Client: Which surface of the target does this antibody Fv cover?

Consultant: Mainly two loop-rich stretches of DNA-directed RNA polymerase subunit omega from Fusobacteriaceae, mixing charged and hydrophobic residues. Every structure and outcome here is a computed prediction, not a measurement.

Client: These are the sequences, numbered sequentially along each chain rather than by an antibody scheme.

Target: MKKGITYDELLDKIPNKYVLATVAGKRCREIESGSESLVKGLKKDTNVQKTFREILSDKIGYDIQETTGE

Starting design: VH: EVQLVESGGGLVQPGGSLRLSCAASGYTFTSYYMHWVRQAPGKGLEWVGMIDPYDGDTRFNPNFKDRFTISADTSKNTAYLQMNSLRAEDTAVYYCATSDIYYYYIDYWGQGTLVTVSS VL: DIQMTQSPSSLSASVGDRVTITCKSSQSLSYRGFSKNFLAWYQQKPGKAPKLLIYWASRLQSGVPSRFSGSGSGTDFTLTISSLQPEDFATYYCQQYFTLRYTFGQGTKVEIK

Backbone model:
Amino acid sequence: MKKGITYDELLDKIPNKYVLATVAGKRCREIESGSESLVKGLKKDTNVQKTFREILSDKIGYDIQETTGE
Amino acid sequence: EVQLVESGGGLVQPGGSLRLSCAASGYTFTSYYMHWVRQAPGKGLEWVGMIDPYDGDTRFNPNFKDRFTISADTSKNTAYLQMNSLRAEDTAVYYCATSDIYYYYIDYWGQGTLVTVSS
Amino acid sequence: DIQMTQSPSSLSASVGDRVTITCKSSQSLSYRGFSKNFLAWYQQKPGKAPKLLIYWASRLQSGVPSRFSGSGSGTDFTLTISSLQPEDFATYYCQQYFTLRYTFGQGTKVEIK
Repeated sequence: MKKGITYDELLDKIPNKYVLATVAGKRCREIESGSESLVKGLKKDTNVQKTFREILSDKIGYDIQETTGE
Repeated sequence: EVQLVESGGGLVQPGGSLRLSCAASGYTFTSYYMHWVRQAPGKGLEWVGMIDPYDGDTRFNPNFKDRFTISADTSKNTAYLQMNSLRAEDTAVYYCATSDIYYYYIDYWGQGTLVTVSS
Repeated sequence: DIQMTQSPSSLSASVGDRVTITCKSSQSLSYRGFSKNFLAWYQQKPGKAPKLLIYWASRLQSGVPSRFSGSGSGTDFTLTISSLQPEDFATYYCQQYFTLRYTFGQGTKVEIK
């Protein structure tokens, strides 16, 4: 079942920790400001957890042309 | 093997109620979302709603949320569509279908069950 | 909600023809700055349930013949059948799954002569 979210799983999606933090931070603030979550997740998920699940489902992310190819 | 079997369709009068069932097998029921999608005769596909069987949470096409409810019984691996205040335009084949909790696209469909709303 | 509009509504083509079906969404099916598009294509034959052909706009589902391909991004998407076969007589639907209020295009009926 989809309970745990690990840092390694998030880095598999966005391999740069600074980019990951920036993308997650910006998206979490969008949700806090009233944007609808793009994933279902779990009923009691926090906005941070919703953001992480969006990253794991590729609903949000960052295109890194050189990073994905290198 | 994944199998989805809808049942409970039939003839019902306008204003009536009907409950459809979707019996699921061949996968972990609580690890996939269950959708209901309908198709009126000669028409296209229309998404009705979905349920997460893990916690019972639902999402609906706004056109249906006042008259239809979706539930699931994890002990029976079965999802349900309760339809109330039925109208002639609700005549359709009703499919249940699954989506992966990570990828969200619908990948498996049942055979459909026909609901006819007629005097 | 995101509206999905397909074109054409129907077409007739001969075996071996290249067939192109378009789908337009009222909103982008990808998050800004990200390239993954949440668009699927389904094939439905008469009397049968729909079958998934393509997801993420261009990724072919396992077991689907390679003559099927998908392309496009943002709001404009295309399904192509490179050499139409007799078994491809069907109605084709695009569908967005970017938001949790899933919506389908109205369908395109492909008739083979």

Consultant: I mark binder residues as heavy-chain or light-chain; unmarked ones are the target's. Each variant is built on and compared with the incumbent, the best design so far.

Client: Tell me whether heavy-chain Tyr33Phe and Ile101Arg with light-chain Ser35Gly and Tyr97His affect binding.

Consultant: They seem to: predicted binding weakens sharply, with no reliable pose. Heavy-chain Ile101 lies against Lys2, where arginine may be repelled, and glycine removes the light-chain Ser35 hydroxyl that bonds to Asp63. The other edits disturb residues touching Lys40 and Lys59, so blame is unclear.

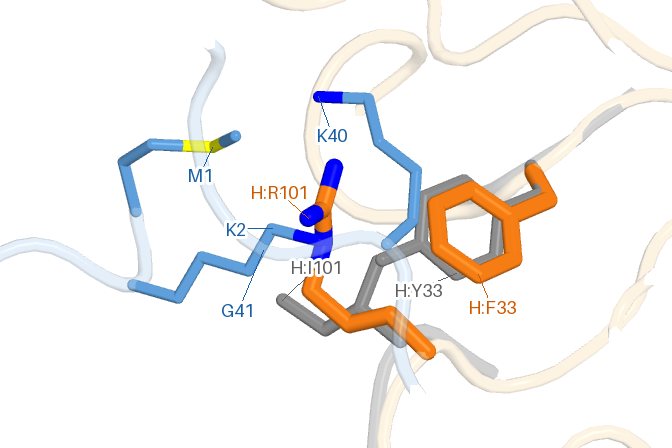
Heavy-chain Ile101Arg and Tyr33Phe overlaid on the earlier pose near Lys2 and Lys40, with old side chains gray, new ones orange and target residues blue. Each close-up shows one of several predicted models, with close polar atoms joined by dashes; only those that persist from model to model count as bonds in the text.

Client: Do heavy-chain Tyr54Arg and light-chain Phe34Gln leave affinity intact?

Consultant: Predicted affinity actually increases, making this the incumbent. Light-chain Phe34 rests along Asp58 and Ile60 through Asp63; glutamine instead hydrogen-bonds to the Asp58 and Ile60 backbones, which may suit an exposed loop. Light-chain Gly33 gains a backbone bond to Ile64. Heavy-chain Arg54 trades Leu42 for Met1, despite the like charge of nearby Lys40. Neither edit earns sole credit.

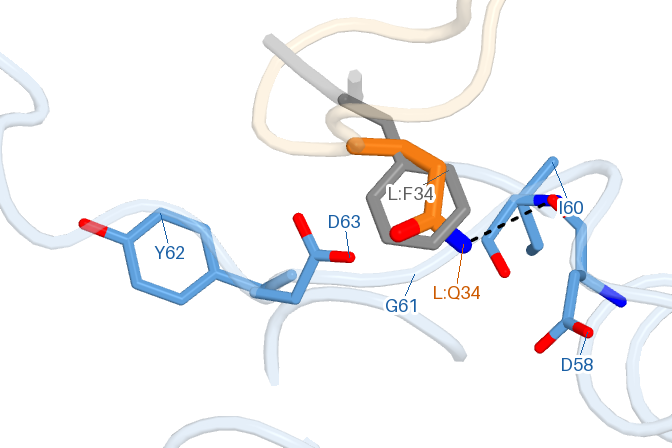
Light-chain Phe34Gln beside Asp58, Ile60 and Gly61.

Client: Can I order heavy-chain Asp57Gly and Tyr104Glu without worrying about losing binding?

Consultant: No, binding is predicted to drop steeply, and the pose becomes uncertain. Heavy-chain Asp57 touches Lys40, while heavy-chain Tyr104 contacts Val39 and Lys59 and bonds to the Lys40 backbone. Losing both may leave Lys40 poorly held.

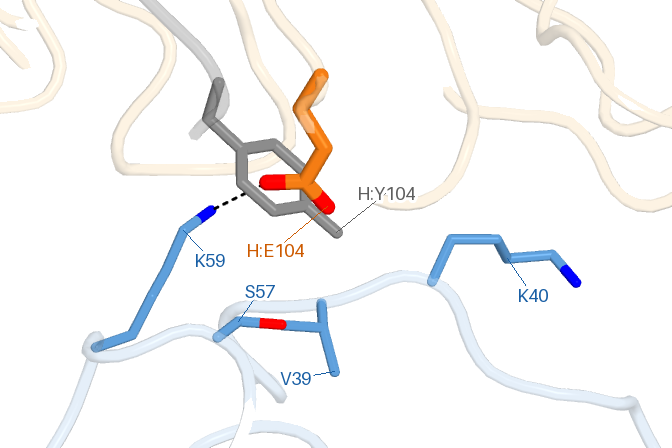
Heavy-chain Tyr104Glu near Val39, Lys40 and Lys59.

Client: Give a verdict on heavy-chain Gly56Asp with light-chain Tyr31Ala: tighter, looser or the same?

Consultant: Looser, by prediction. Light-chain Tyr31 meets Arg27, Glu30 and Ile60 and hydrogen-bonds to Glu30; alanine reaches only Lys59 and Ile60. Heavy-chain position 56 has no consistent contact either way. The lost reach may matter here, though neighboring contacts also rearrange.

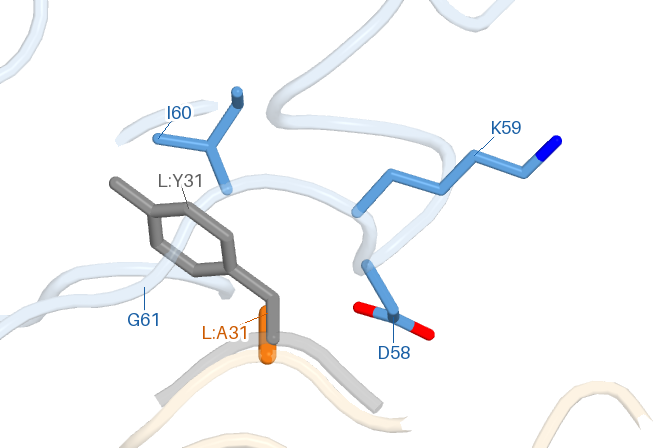
Light-chain Tyr31Ala near Lys59 and Ile60, with the old binder overlaid on the new pose.

Client: Does heavy-chain Asp55Ser with light-chain Arg32Leu, Gly33Leu and Leu100Asp improve or worsen binding?

Consultant: It worsens predicted binding greatly, leaving no dependable pose. Serine cannot keep the heavy-chain Asp55 salt bridge to Lys40, and aspartate puts charge where light-chain Leu100 covers Leu38 and Val39. The other leucines alter the loop that bonds to the Asp63 and Ile64 backbones. Any could contribute.

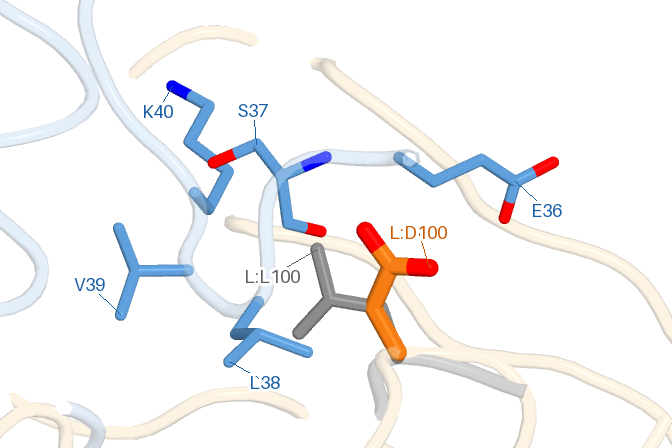
Light-chain Leu100Asp overlaid on the earlier pose near Leu38, Val39 and Lys40.

Client: Suppose someone swaps in heavy-chain Gly56Asp and Asp57Gly. Is that an upgrade?

Consultant: No, a large predicted downgrade, without a trustworthy pose. The aspartate effectively moves from a position touching Lys40 to one without steady contact. Its exact placement probably matters, although moving a glycine can also reshape the loop.

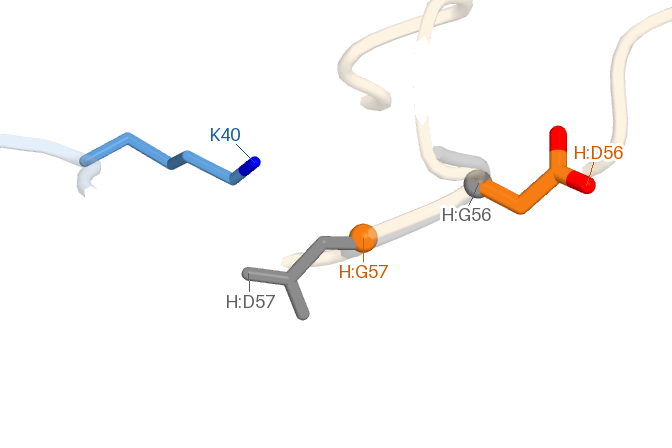
Heavy-chain Gly56Asp and Asp57Gly overlaid on the earlier pose near Lys40.

Client: Tell me whether heavy-chain Asp57Tyr and light-chain Phe38Glu affect binding.

Consultant: They appear to: predicted binding is far weaker and the pose unresolved. Tyrosine replaces an acid beside Lys40 with bulk. Light-chain Phe38 lies against Asp58 and Lys59, so glutamate sacrifices that flat surface and may repel Asp58.

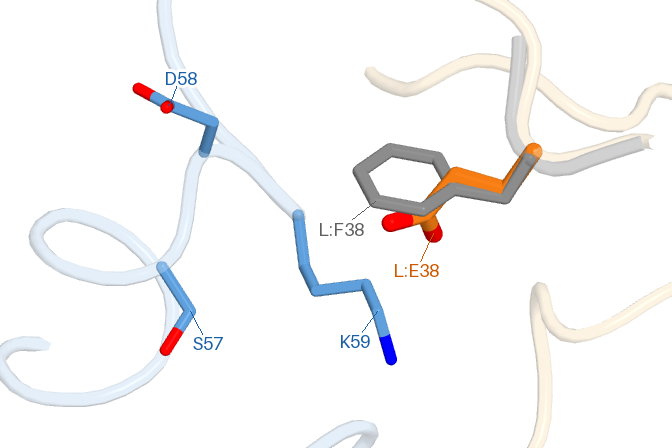
Light-chain Phe38Glu overlaid on the earlier pose near Asp58 and Lys59.

Client: Do light-chain Tyr31Leu and Gly33Ala leave affinity intact?

Consultant: No, predicted affinity plunges, and no convincing pose emerges. Leucine cannot make the tyrosine's hydrogen bond to Glu30. Light-chain Gly33 pairs backbones with Asp63 and Ile64, perhaps using a conformation alanine disfavors, but the two effects are inseparable.

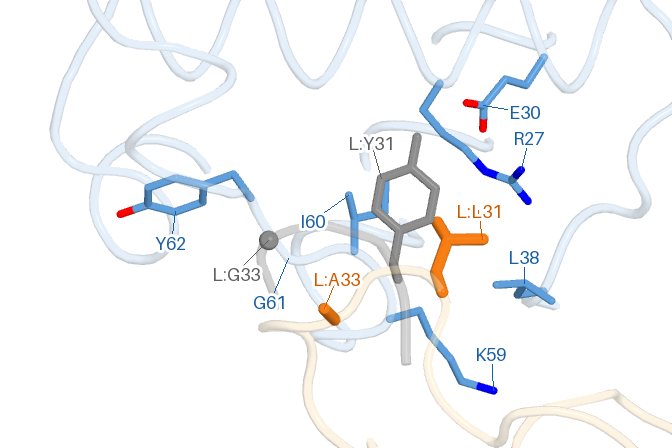
Light-chain Tyr31Leu and Gly33Ala near Glu30, Ile60 and Tyr62.

Client: Can I order heavy-chain Gly56Asp and Tyr102Gln without losing binding?

Consultant: Yes, predicted binding improves, and this becomes the incumbent. Heavy-chain position 102 only grazes Ser57 as either residue, and heavy-chain position 56 still lacks a steady partner. The contacts don't explain the gain.

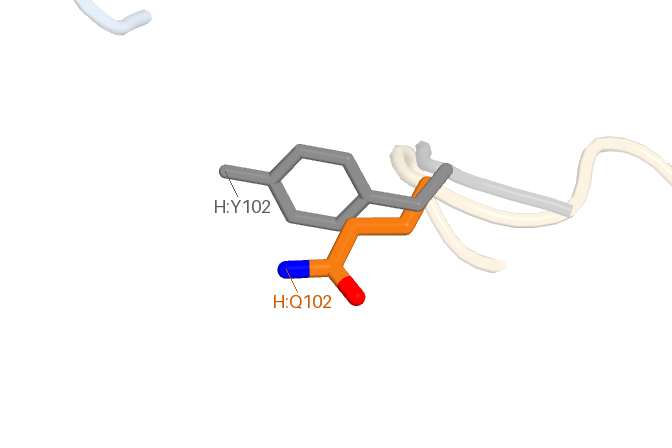
Heavy-chain Tyr102Gln, with no target residue close enough to draw.

Client: What is the verdict on heavy-chain Tyr104Glu with light-chain Lys36Arg?

Consultant: Much looser, in the prediction. The glutamate forms a salt bridge with Lys59 but gives up the tyrosine's Val39 contact and Lys40 backbone bond. Arginine keeps the bridge to Asp58, while light-chain Gly33 and Gln34 lose bonds to the target backbone. Here the new charge pair apparently fails to compensate.

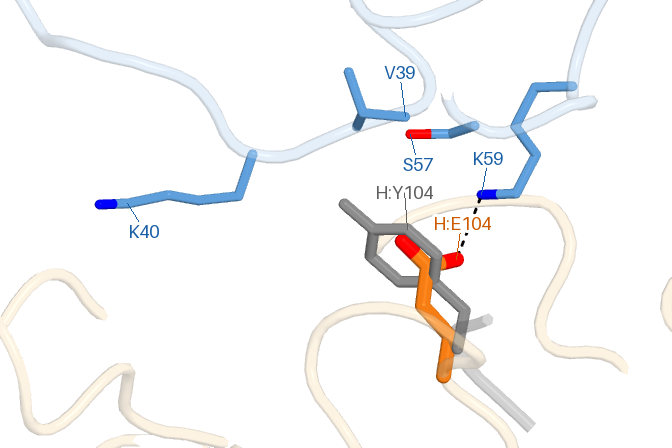
Heavy-chain Tyr104Glu among Val39, Lys40, Ser57 and Lys59.

Client: Do heavy-chain Tyr33Phe and Tyr104Phe improve or worsen binding?

Consultant: They worsen predicted binding severely, and the binder sits differently. Both rings leave Lys40: heavy-chain Phe33 meets Tyr18, and heavy-chain Phe104 meets Asn16, Tyr18 and Val19. Only two hydroxyls are removed, so the one bonding to the Lys40 backbone may help position this incumbent.

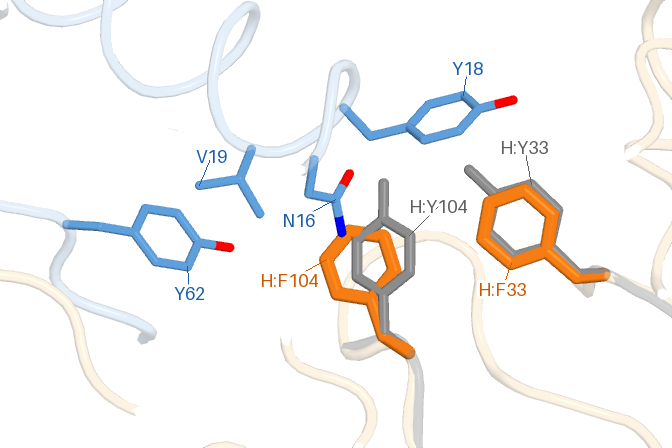
Heavy-chain Tyr33Phe and Tyr104Phe near Asn16, Tyr18 and Val19, with the old binder overlaid on the new pose.

Client: Would light-chain Gln34Arg and Leu100Tyr be an upgrade?

Consultant: No, a major predicted downgrade. Arginine bonds to the Ile60 backbone, replacing the glutamine's bonds to Asp58 and Tyr62. Tyrosine gains a hydrogen bond to Glu36 and keeps Val39 but loses Leu38. Light-chain Gly33 and Ser35 also release Asp63, suggesting the larger residues fit less well.

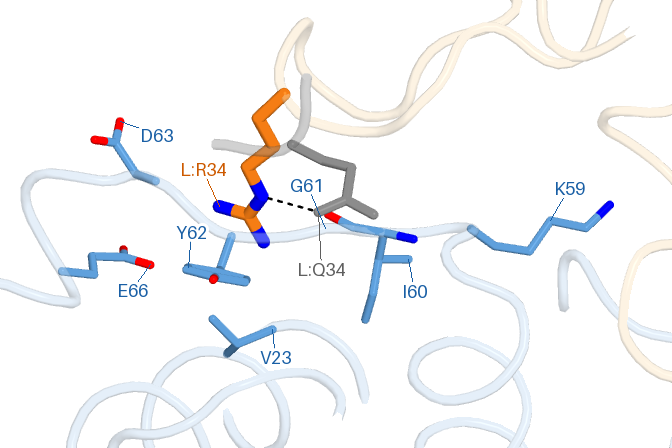
Light-chain Gln34Arg near Ile60, Gly61 and Tyr62.

Client: Tell me whether heavy-chain Tyr104Asp and light-chain Gln34Ile affect binding.

Consultant: They seem to: predicted binding falls a long way. Aspartate exchanges the tyrosine's contacts for a Lys59 salt bridge. Isoleucine touches Asp58 and Gly61 but lacks the glutamine's hydrogen-bonding amide, and neighboring bonds to Asp63 and Ile64 disappear. New heavy-chain bonds to Lys40 and Lys43 apparently cannot offset this.

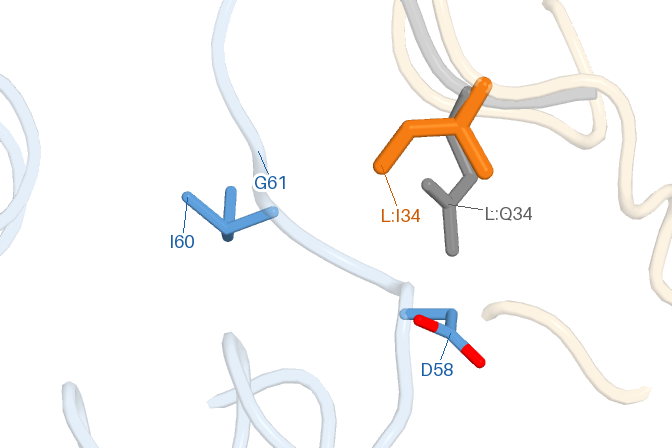
Light-chain Gln34Ile near Asp58, Ile60 and Gly61, with the old binder overlaid on the new pose.

Client: Do heavy-chain Tyr33Phe and Tyr104Glu with light-chain Tyr31Ala and Lys36Arg leave affinity intact?

Consultant: Predicted affinity actually rises, so all four enter the incumbent. Heavy-chain Phe33 stays on Lys40, heavy-chain Glu104 swaps the tyrosine's contacts for a Lys59 bridge, and light-chain Arg36 still pairs with Asp58. Light-chain Ala31 adds Lys59 to the tyrosine's Ile60 contact. Heavy-chain Arg54 and Asp55 gain bonds to Gly41 and Lys43, though some light-chain backbone bonds go.

The glutamate and arginine alone fare badly on the same incumbent, so adding the phenylalanine, the alanine or both makes the difference. Perhaps less bulk lets the binder settle differently.

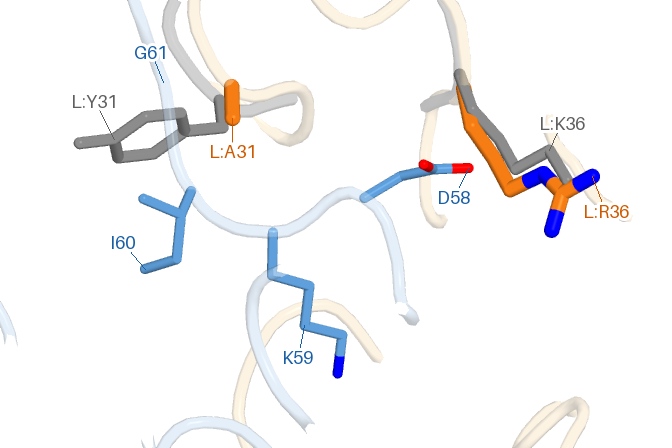
Light-chain Tyr31Ala and Lys36Arg near Asp58, Lys59 and Ile60, with the old binder overlaid on the new pose.

Client: Can I order heavy-chain Phe33Leu and light-chain Arg36Asn without losing binding?

Consultant: Yes, predicted binding holds about steady, though the incumbent stays. Leucine still lies against Lys40, and asparagine replaces the Asp58 salt bridge with a hydrogen bond. Both keep their partners, which may explain the tolerance.

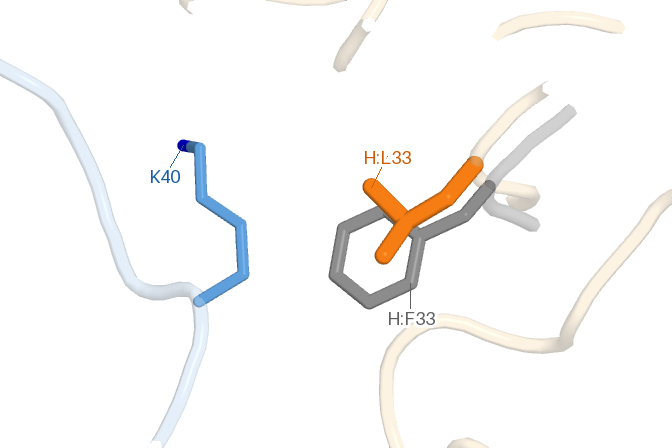
Heavy-chain Phe33Leu beside Lys40.

Client: Give a verdict on light-chain Phe38Tyr and Phe98Tyr.

Consultant: Far looser, as modelled. The new hydroxyls bond to the Ser57 and Lys59 backbones respectively, yet light-chain position 38 loses its Asp58 contact and light-chain Arg36 loses its salt bridge. Accommodating extra hydrogen bonds may displace more useful contacts.

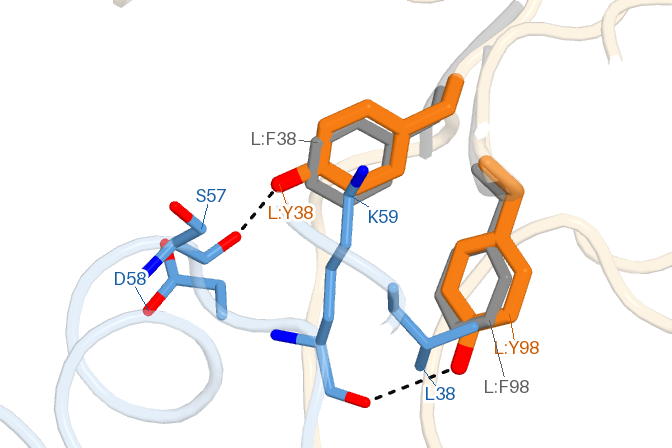
Light-chain Phe38Tyr and Phe98Tyr near Leu38, Asp58 and Lys59.

Client: Do heavy-chain Glu104Tyr and light-chain Phe38Arg improve or worsen binding?

Consultant: They worsen predicted binding greatly. Tyrosine recovers Val39 and the Lys40 backbone bond but forfeits the Lys59 bridge. Arginine bonds to the Ser57 and Asp58 backbones instead of lying against Asp58 and Lys59. Together they replace an acid and a ring around Lys59 while adding positive charge, plausibly a poor exchange.

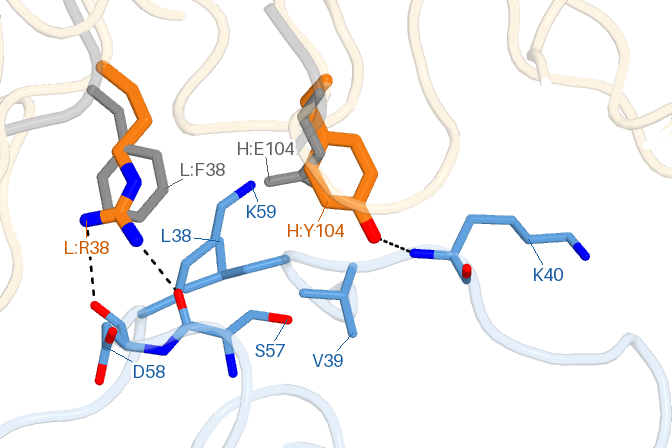
Heavy-chain Glu104Tyr and light-chain Phe38Arg near Val39, Lys40, Asp58 and Lys59.

Client: Which design comes out best?

Consultant: The one carrying heavy-chain Tyr33Phe, Tyr54Arg, Gly56Asp, Tyr102Gln and Tyr104Glu with light-chain Tyr31Ala, Phe34Gln and Lys36Arg. It has a confidently modelled interface and is predicted to bind far better than the start.

Final design: VH: EVQLVESGGGLVQPGGSLRLSCAASGYTFTSYFMHWVRQAPGKGLEWVGMIDPRDDDTRFNPNFKDRFTISADTSKNTAYLQMNSLRAEDTAVYYCATSDIQYEYIDYWGQGTLVTVSS VL: DIQMTQSPSSLSASVGDRVTITCKSSQSLSARGQSRNFLAWYQQKPGKAPKLLIYWASRLQSGVPSRFSGSGSGTDFTLTISSLQPEDFATYYCQQYFTLRYTFGQGTKVEIK

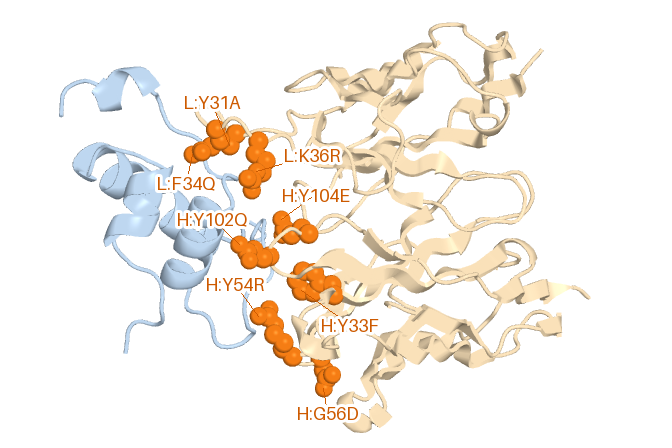
The final complex, target pale blue and binder pale orange, with side chains that differ from the start as orange spheres.

Client: So what does this target want from a binder?

Consultant: The predictions favor surrounding two lysines with both acids and hydrophobic surface. Lys40 takes heavy-chain Asp52, Asp55 and Asp57, plus phenylalanine or leucine at heavy-chain position 33. Lys59 takes light-chain Phe38 and Phe98, backbone bonds from light-chain Tyr97 and Phe98, and heavy-chain Glu104, which is favored only alongside heavy-chain Phe33 and light-chain Ala31.

They also favor light-chain Leu100 over Leu38 and Val39, a hydrogen-bond donor at light-chain position 36 for Asp58, and light-chain Gly33 and Gln34 along the backbone around Ile60 to Tyr62.

They argue against removing the acids around Lys40, replacing light-chain Phe38, or putting charge or extra bulk at light-chain position 100. Since the edits always come in groups, these are lessons about combinations, and a new hydrogen bond or salt bridge should be weighed against the contacts it displaces.